# Fitting a nanobody to a helical face of nitrite reductase

A protein surface that mixes small hydrophobic side chains with charged ones sets a binder two tasks. It must fit closely enough to exclude water from the nonpolar patches, and it must avoid burying charges without partners. The site considered here, on nitrite reductase from a Chromatiales bacterium, is such a surface: a helical face of alanines and leucines, bordered by acidic and basic residues and a neighbouring strand. The binder is a 121-residue nanobody.

Target sequence, possibly a single domain of the enzyme: MAKILIANRLTDGLVVFYAVDGNWVESIATGQMTFDDAAADRLLAAGLADEHSNRVIDPRLIDVTKTAGKLIPAVLREAIRAHGPTIAVDRTL

Starting nanobody: QVQLQESGGGLVQAGGSLRLSCAASGRTISTFLMGWFRQAPGKEREFVAAIGASGGPTNYADSVKGRFTISRDNAKNTVYLQMNSLKPEDTAVYYCAAFERRPSGRVDRYWGQGTQVTVSS

Here is the predicted structure of the unmutated complex.
């Protein structure tokens, strides 16, 4: 299962995603996807470095799937299956 | 439980070298992301270097790239930081850290007690 790096931005508490260019952005669509443990470790190390630079807090990896060209957290995808497609898919997890 | 013990710190002149060791006990660390962090007096702790499981990819703070090398020996359950071309700005307490990714996505963090490195001009 593919993974992306998520954290909370220190300045405003918003959920942010680590993008391919190394920036933290509010949109899950820009999250850098990883498919193996070595790549996941690289992302987590980058997040931990930024945590200690006071840019973000609590960096962690989450599982995602790609549905209709959009990244969807695996936990939210299971909620859509249980409750239907009216659940918003965004960065609010 | 994981216990981490740093060693190898001390006083060294600018331009010198030191090798830090971090011995882990209680559990094997072969599957953990391992790192070194440092804290200078009056400053916040900052990232220095990280190495993935099985000696995989490394990540370094810009301030130490080309001078410091992180490595691990899983047979000895130990992580190392080779520090070359030391500068007075490298003076800090150096901490070893272990990061265990849980199935839930949570990252459990384990910290050593730290070892002092002092670089004199």
């Amino acid at each position: 299962m593919a993974k992306i790096l998520i954290a909370n931005r220190l300045t405003d508490g918003l959920v942010v995603f680590y993008a391919v260019d190394g920036n933290w952005v509010e949109s899950i669509a820009t999250g850098q996807m990883t498919f193996d443990d070595a790549a996941a470790d690289r992302l987590l190390a980058a997040g931990l470095a930024d945590e200690h630079s006071n840019r973000v807090i609590d960096p962690r990896l989450i599982d995602v799937t790609k549905t209709a060209g959009k990244l969807i957290p695996a936990v939210l995808r299971e909620a859509i299956r249980a409750h239907g497609p009216t659940i918003a898919v965004d960065r609010t997890l | 439980q994981v216990q981490l013990q740093e060693s190898g710190g001390g006083l060294v002149q600018a331009g010198g070298s030191l090798r830090l060791s971090c011995a882990a006990s209680g559990r094997t660390i072969s599957t953990f992301l391992m790192g070194w962090f440092r804290q200078a007096p009056g400053k916040e702790r900052e990232f220095v270097a990280a190495i993935g499981a099985s000696g995989g990819p490394t990540n370094y703070a810009d301030s130490v790239k080309g001078r410091f090398t992180i490595s691990r020996d899983n047979a000895k359950n130990t992580v190392y930081l080779q520090m070359n071309s030391l500068k007075p700005e490298d003076t800090a307490v150096y901490y070893c850290a272990a990061f265990e990714r849980r199935p839930s996505g949570r990252v459990d963090r384990y910290w050593g007690q730290g070892t002092q490195v002092t670089v004199s001009s």

All structures and binding effects described here come from computation, not experiment. Residues are numbered sequentially along each chain, without an antibody numbering scheme. Each design makes one substitution in the parent, the best design up to that point.

## G105Y

Binder G105, in CDR3, only grazes target R60 and L61. Versus the parent, G105Y is predicted to bind worse. The variant has no reliable pose, so its contacts cannot be read. A large ring replacing glycine may be hard to accommodate in this parent, which stays unchanged.

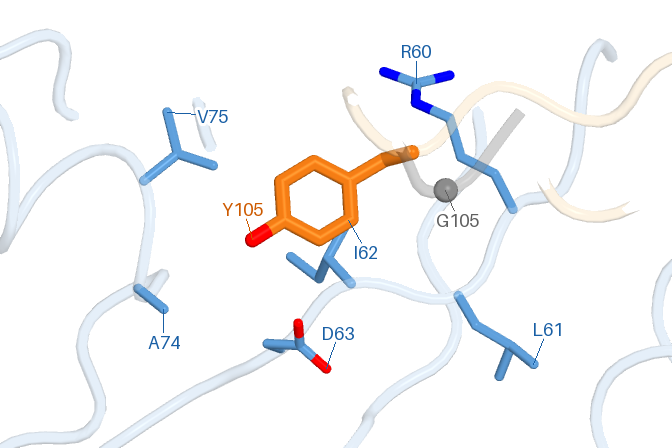
G105Y near target R60, L61, I62, D63, A74 and V75, with the old side chain gray, the new one orange and target residues blue. Only one of the repeated predictions is pictured each time, with dashes for its possible hydrogen bonds; the text goes by what most predictions agree on, which may be fewer bonds.

## F99I

Binder F99, in CDR3, packs against target L48. In comparison to the parent, the binder carrying F99I shows a large loss of predicted affinity. No convincing complex emerges. Isoleucine is still hydrophobic, but it is shorter and branched, and probably cannot replace the ring's flat surface against the leucine.

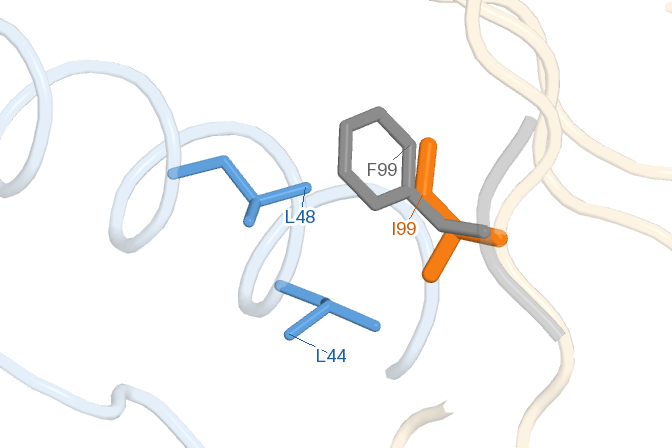
F99I beside target L44 and L48.

## G56I

Binder G56, in CDR2, makes no lasting contact with the target. Predicted binding after G56I is better than that of the parent. The isoleucine makes no lasting contact either, but other contacts shift. Binder T58 now rests on target D41 and R42, while binder P57 leaves target A38 and R42, and binder R101 leaves target L61. Replacing a flexible glycine may reshape the loop, which would make the benefit indirect. G56I becomes the parent.

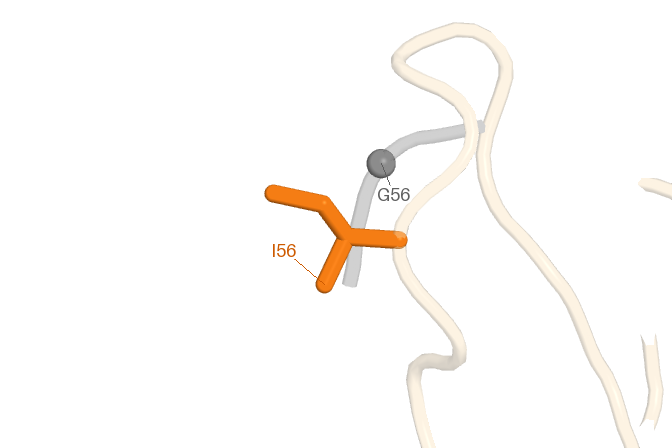
G56I, with no target residue near enough to be drawn.

## S104G

Binder S104, in CDR3, has no persistent partner on the target. As a result of S104G, predicted affinity roughly holds. The glycine also finds no partner, suggesting that the serine hydroxyl contributes little. The parent keeps S104.

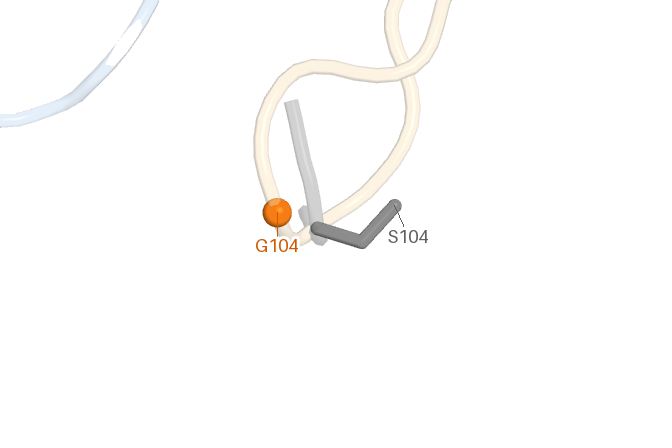
S104G, with no target residue in drawing range.

## G105Y

In the parent carrying G56I, binder G105 still brushes target R60 and L61. The G105Y variant gives a large predicted affinity loss. Again its placement is uncertain. The change in CDR2 has apparently not made tyrosine acceptable here, and the glycine stays.

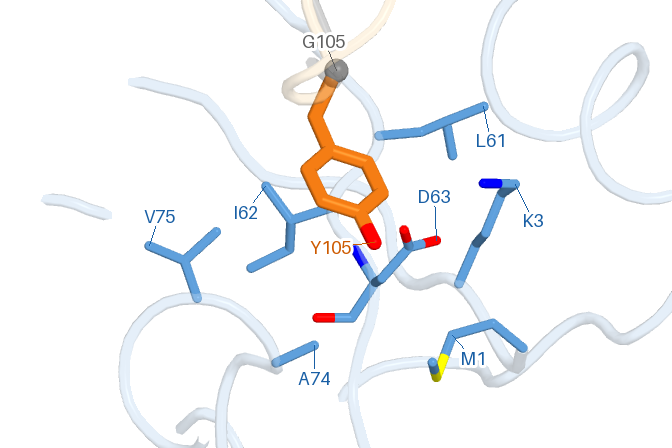
G105Y laid onto the parent's pose, near target M1, K3, L61, I62, D63, A74 and V75.

## F99Y

This substitution adds a hydroxyl to binder F99, the ring lying on target L48. Versus the parent, F99Y is predicted to bind far worse. No dependable pose is found. The hydroxyl may lack room, or may be buried without a hydrogen-bond partner.

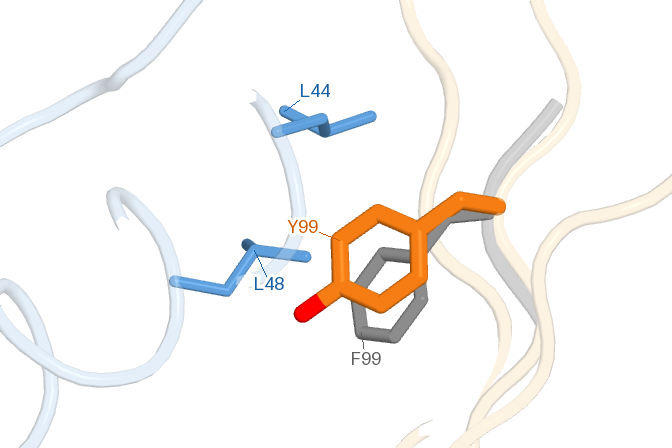
F99Y laid onto the parent's pose, beside target L44 and L48.

## R101N

Binder R101, in CDR3, forms salt bridges with target D37 and D41 and packs against target L44, although it lies near the like charge of target K3. In comparison to the parent, the binder carrying R101N shows a loss of predicted affinity. The asparagine merely skims target L61. It gives up both the charge and the long aliphatic stem of arginine, so either could account for the decline. R101 stays.

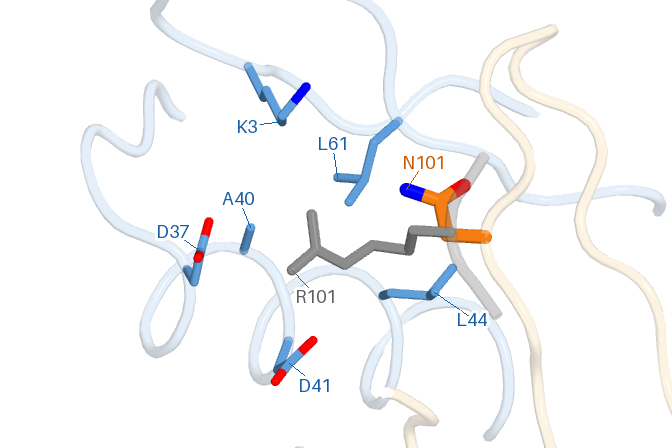
R101N among target K3, D37, A40, D41, L44 and L61.

## R109H

Binder R109, in CDR3, forms a salt bridge with target E51. Predicted binding after R109H is about on par with that of the parent. The histidine makes only glancing contact with target L48 and E51. The salt bridge therefore seems dispensable, at least when a polar ring takes its place. The parent retains arginine.

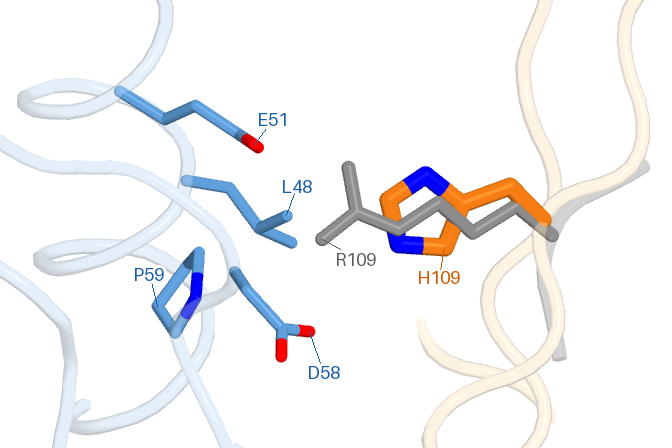
R109H near target L48, E51, D58 and P59.

## F99K

Here lysine replaces binder F99 at its contact with target L48. As a result of F99K, predicted affinity decreases sharply. The binder has no well-defined position on the target. A flexible, charged chain is probably a poor cover for leucine, even with target E51 nearby.

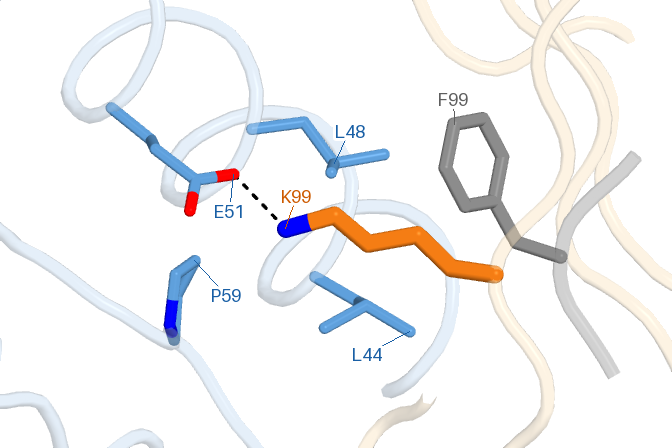
F99K with target L44, L48, E51 and P59.

## T58W

Binder T58, in CDR2, sits against target D41, R42 and A45. The T58W variant gives a large predicted affinity loss. It yields no trustworthy pose. Threonine already lies close to the helix, so the much larger indole may hold the two surfaces apart.

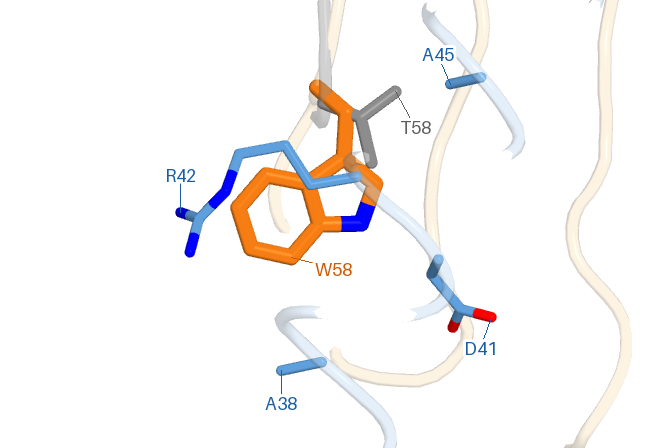
T58W facing target A38, D41, R42 and A45.

## R109N

Asparagine replaces binder R109, the partner of target E51. Versus the parent, R109N is predicted to bind far worse. The complex is too uncertain to interpret. Loss of the salt bridge alone is an unlikely explanation, since histidine loses it too. Asparagine may simply cover too little of this edge of the site.

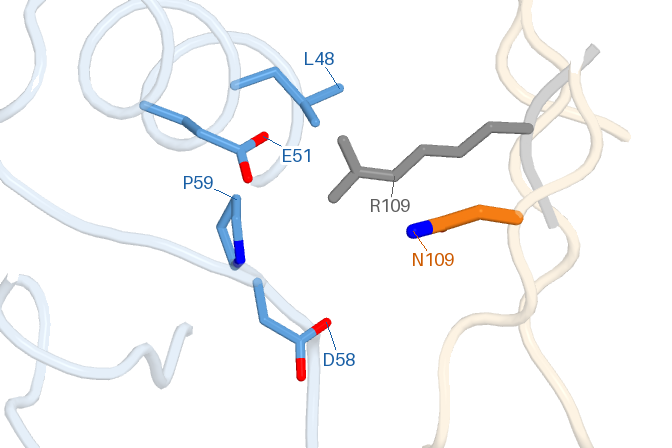
R109N near target L48, E51, D58 and P59.

## A50E

Binder A50, in CDR2, lightly touches target A45. In comparison to the parent, the binder carrying A50E shows a large loss of predicted affinity. No reliable arrangement is found. Glutamate would bring bulk and charge to a close meeting of two methyl groups, where a carboxylate is probably costly to bury.

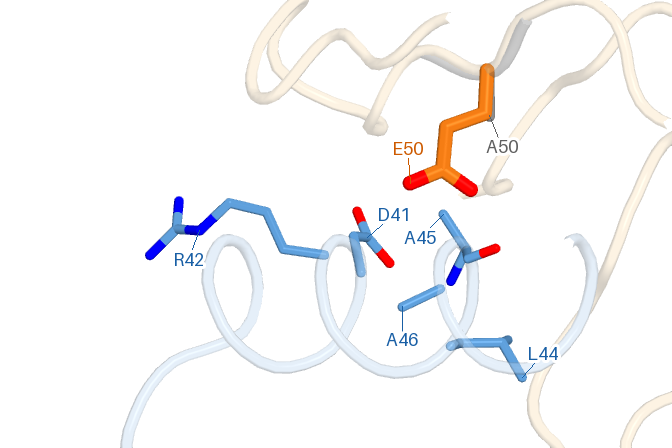
A50E laid onto the parent's pose, facing target D41, R42, L44, A45 and A46.

## F99W

This substitution enlarges the ring of binder F99, which contacts target L48. Predicted binding after F99W is far worse than that of the parent. The tryptophan still packs against L48, but binder R45 loses target H52, and binder R101 loses its salt bridge to target D37 while gaining contact with target L61. The larger ring seems to keep its own contact by disturbing others. F99 stays.

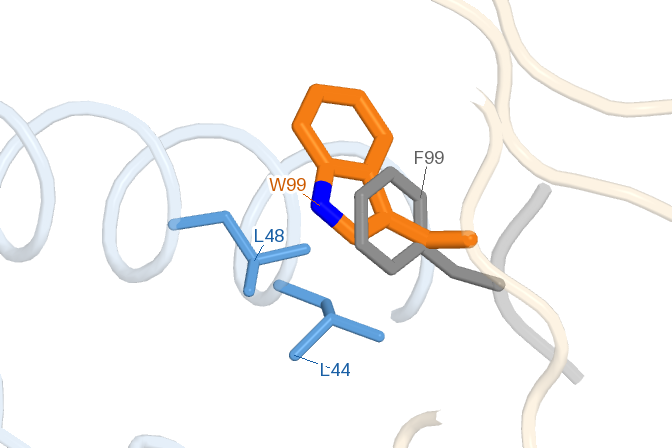
F99W beside target L44 and L48.

## N59V

Binder N59, in CDR2, is in marginal contact with target A45, A46 and A49. As a result of N59V, predicted affinity increases. The valine packs against target A45, and the loop resettles: binder I56 reaches target A38, binder P57 meets target A38 and D41, and binder T58 releases target D41 and R42. Alanine side chains offer an amide no hydrogen bonds, so a compact hydrocarbon is plausibly the better match. The parent is now G56I/N59V.

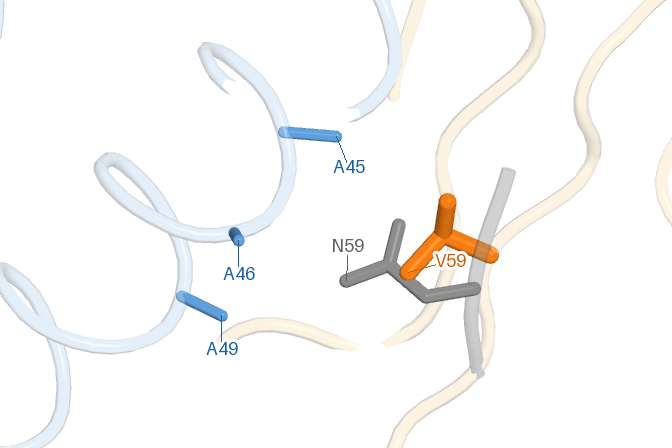
N59V facing target A45, A46 and A49.

## G105Y

In the G56I/N59V parent, binder G105 remains in faint contact with target R60 and L61. The G105Y variant gives a predicted affinity gain. The tyrosine packs against target I62, D63, V75 and L93 and forms a hydrogen bond to D63, while binder R101 loses its salt bridge to target D41. Tyrosine suits this mixed patch, offering both a nonpolar ring and a polar tip.

This parent differs only by N59V from the last one to receive G105Y. The valine may seat the nanobody so that the ring can be used, although the contacts do not establish how. The parent becomes G56I/N59V/G105Y.

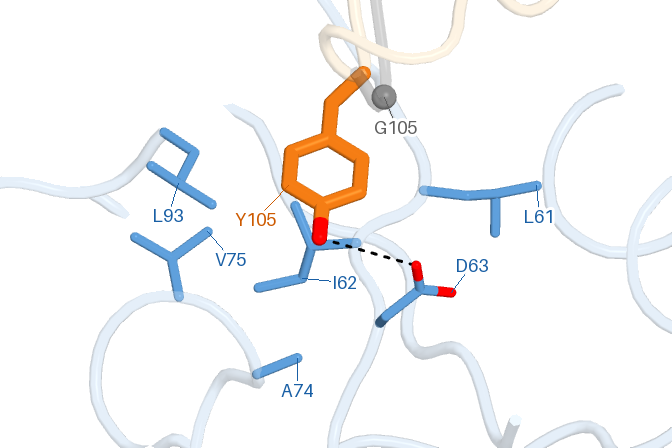
G105Y among target L61, I62, D63, A74, V75 and L93.

## R109W

Binder R109 still pairs with target E51 in the new parent. Versus the parent, R109W is predicted to bind far worse. The variant has no credible pose. A bulky, largely nonpolar indole may fit badly beside target E51 and D58.

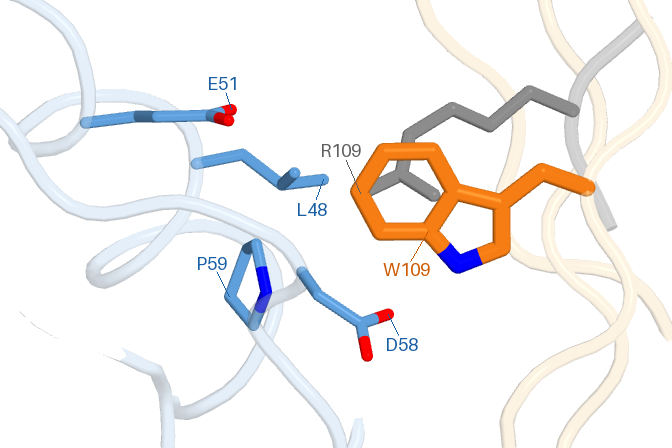
R109W near target L48, E51, D58 and P59.

## P57L

Binder P57, in CDR2, nestles against target A38, D41 and R42. In comparison to the parent, the binder carrying P57L shows a large loss of predicted affinity. Its docking is unresolved. Leucine removes proline's backbone restraint and projects farther, and either change could upset the loop's fit.

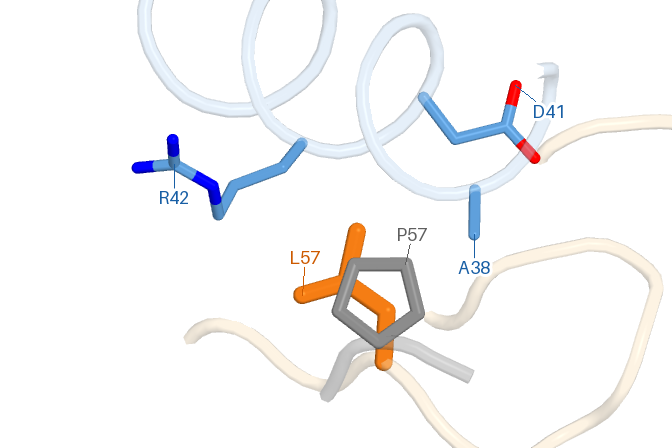
P57L facing target A38, D41 and R42.

## A53L

Binder A53, in CDR2, makes a backbone hydrogen bond to target D41. Predicted binding after A53L is worse than that of the parent. The hydrogen bond survives, but binder I56 loses contact with target A38. The larger side chain adds no packing of its own and may nudge the loop aside. A53 stays.

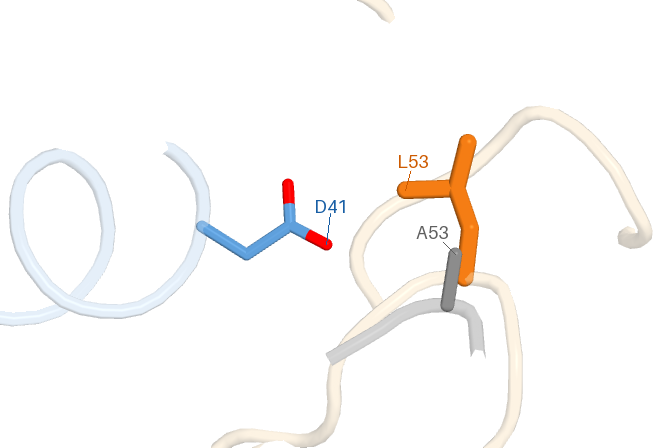
A53L beside target D41.

## R109F

Phenylalanine replaces binder R109 opposite target E51. As a result of R109F, predicted affinity decreases steeply. No stable placement is identified. Since histidine is tolerated in an earlier parent while asparagine, tryptophan and phenylalanine fare badly, the position may need both polarity and sufficient reach. R109 stays.

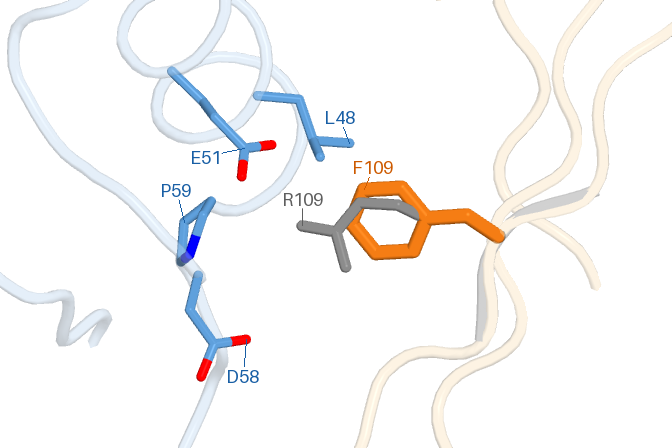
R109F laid onto the parent's pose, near target L48, E51, D58 and P59.

## The resulting design

The best design is G56I/N59V/G105Y. It is predicted to bind far better than the starting nanobody, and its interface is modelled with confidence.

Final sequence: QVQLQESGGGLVQAGGSLRLSCAASGRTISTFLMGWFRQAPGKEREFVAAIGASGIPTVYADSVKGRFTISRDNAKNTVYLQMNSLKPEDTAVYYCAAFERRPSYRVDRYWGQGTQVTVSS

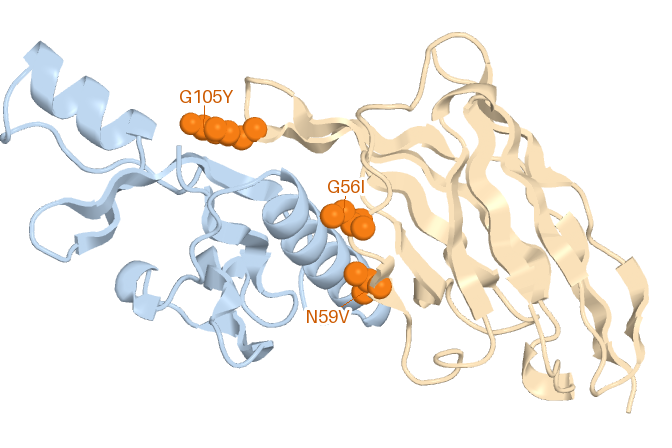
The final complex, with the target pale blue, the binder pale orange and the side chains that differ from the start as orange spheres.

## What the target asks of a binder

The predictions favor close nonpolar packing along the target helix. Binder F99 covers target L48, and neither isoleucine, lysine nor a larger aromatic replaces it successfully. Binder V59 meets target A45, while I56 and P57 gather around target A38. Small residues are preferred at binder positions 50, 53 and 58, where each larger replacement lowers predicted affinity.

Several untested binder positions complete the modelled interface. L33 and V107 contact target L44, and F47 contacts target A49. F37, R45 and W111 surround target H52, and E44 forms a hydrogen bond to target N54.

At the margins, the predictions favor side chains that combine reach with polarity. Binder position 109 takes arginine or histidine opposite target E51, with asparagine and the more hydrophobic rings best avoided. Arginine is preferred to asparagine at binder position 101, although in the final model it packs against target L44 and L61 without its earlier salt bridges. Tyrosine at binder position 105 extends the interface to target I62, D63, V75 and L93, but is favored only in the parent that already carries V59. A substitution rejected in one parent can thus be worth revisiting once another part of the interface has changed.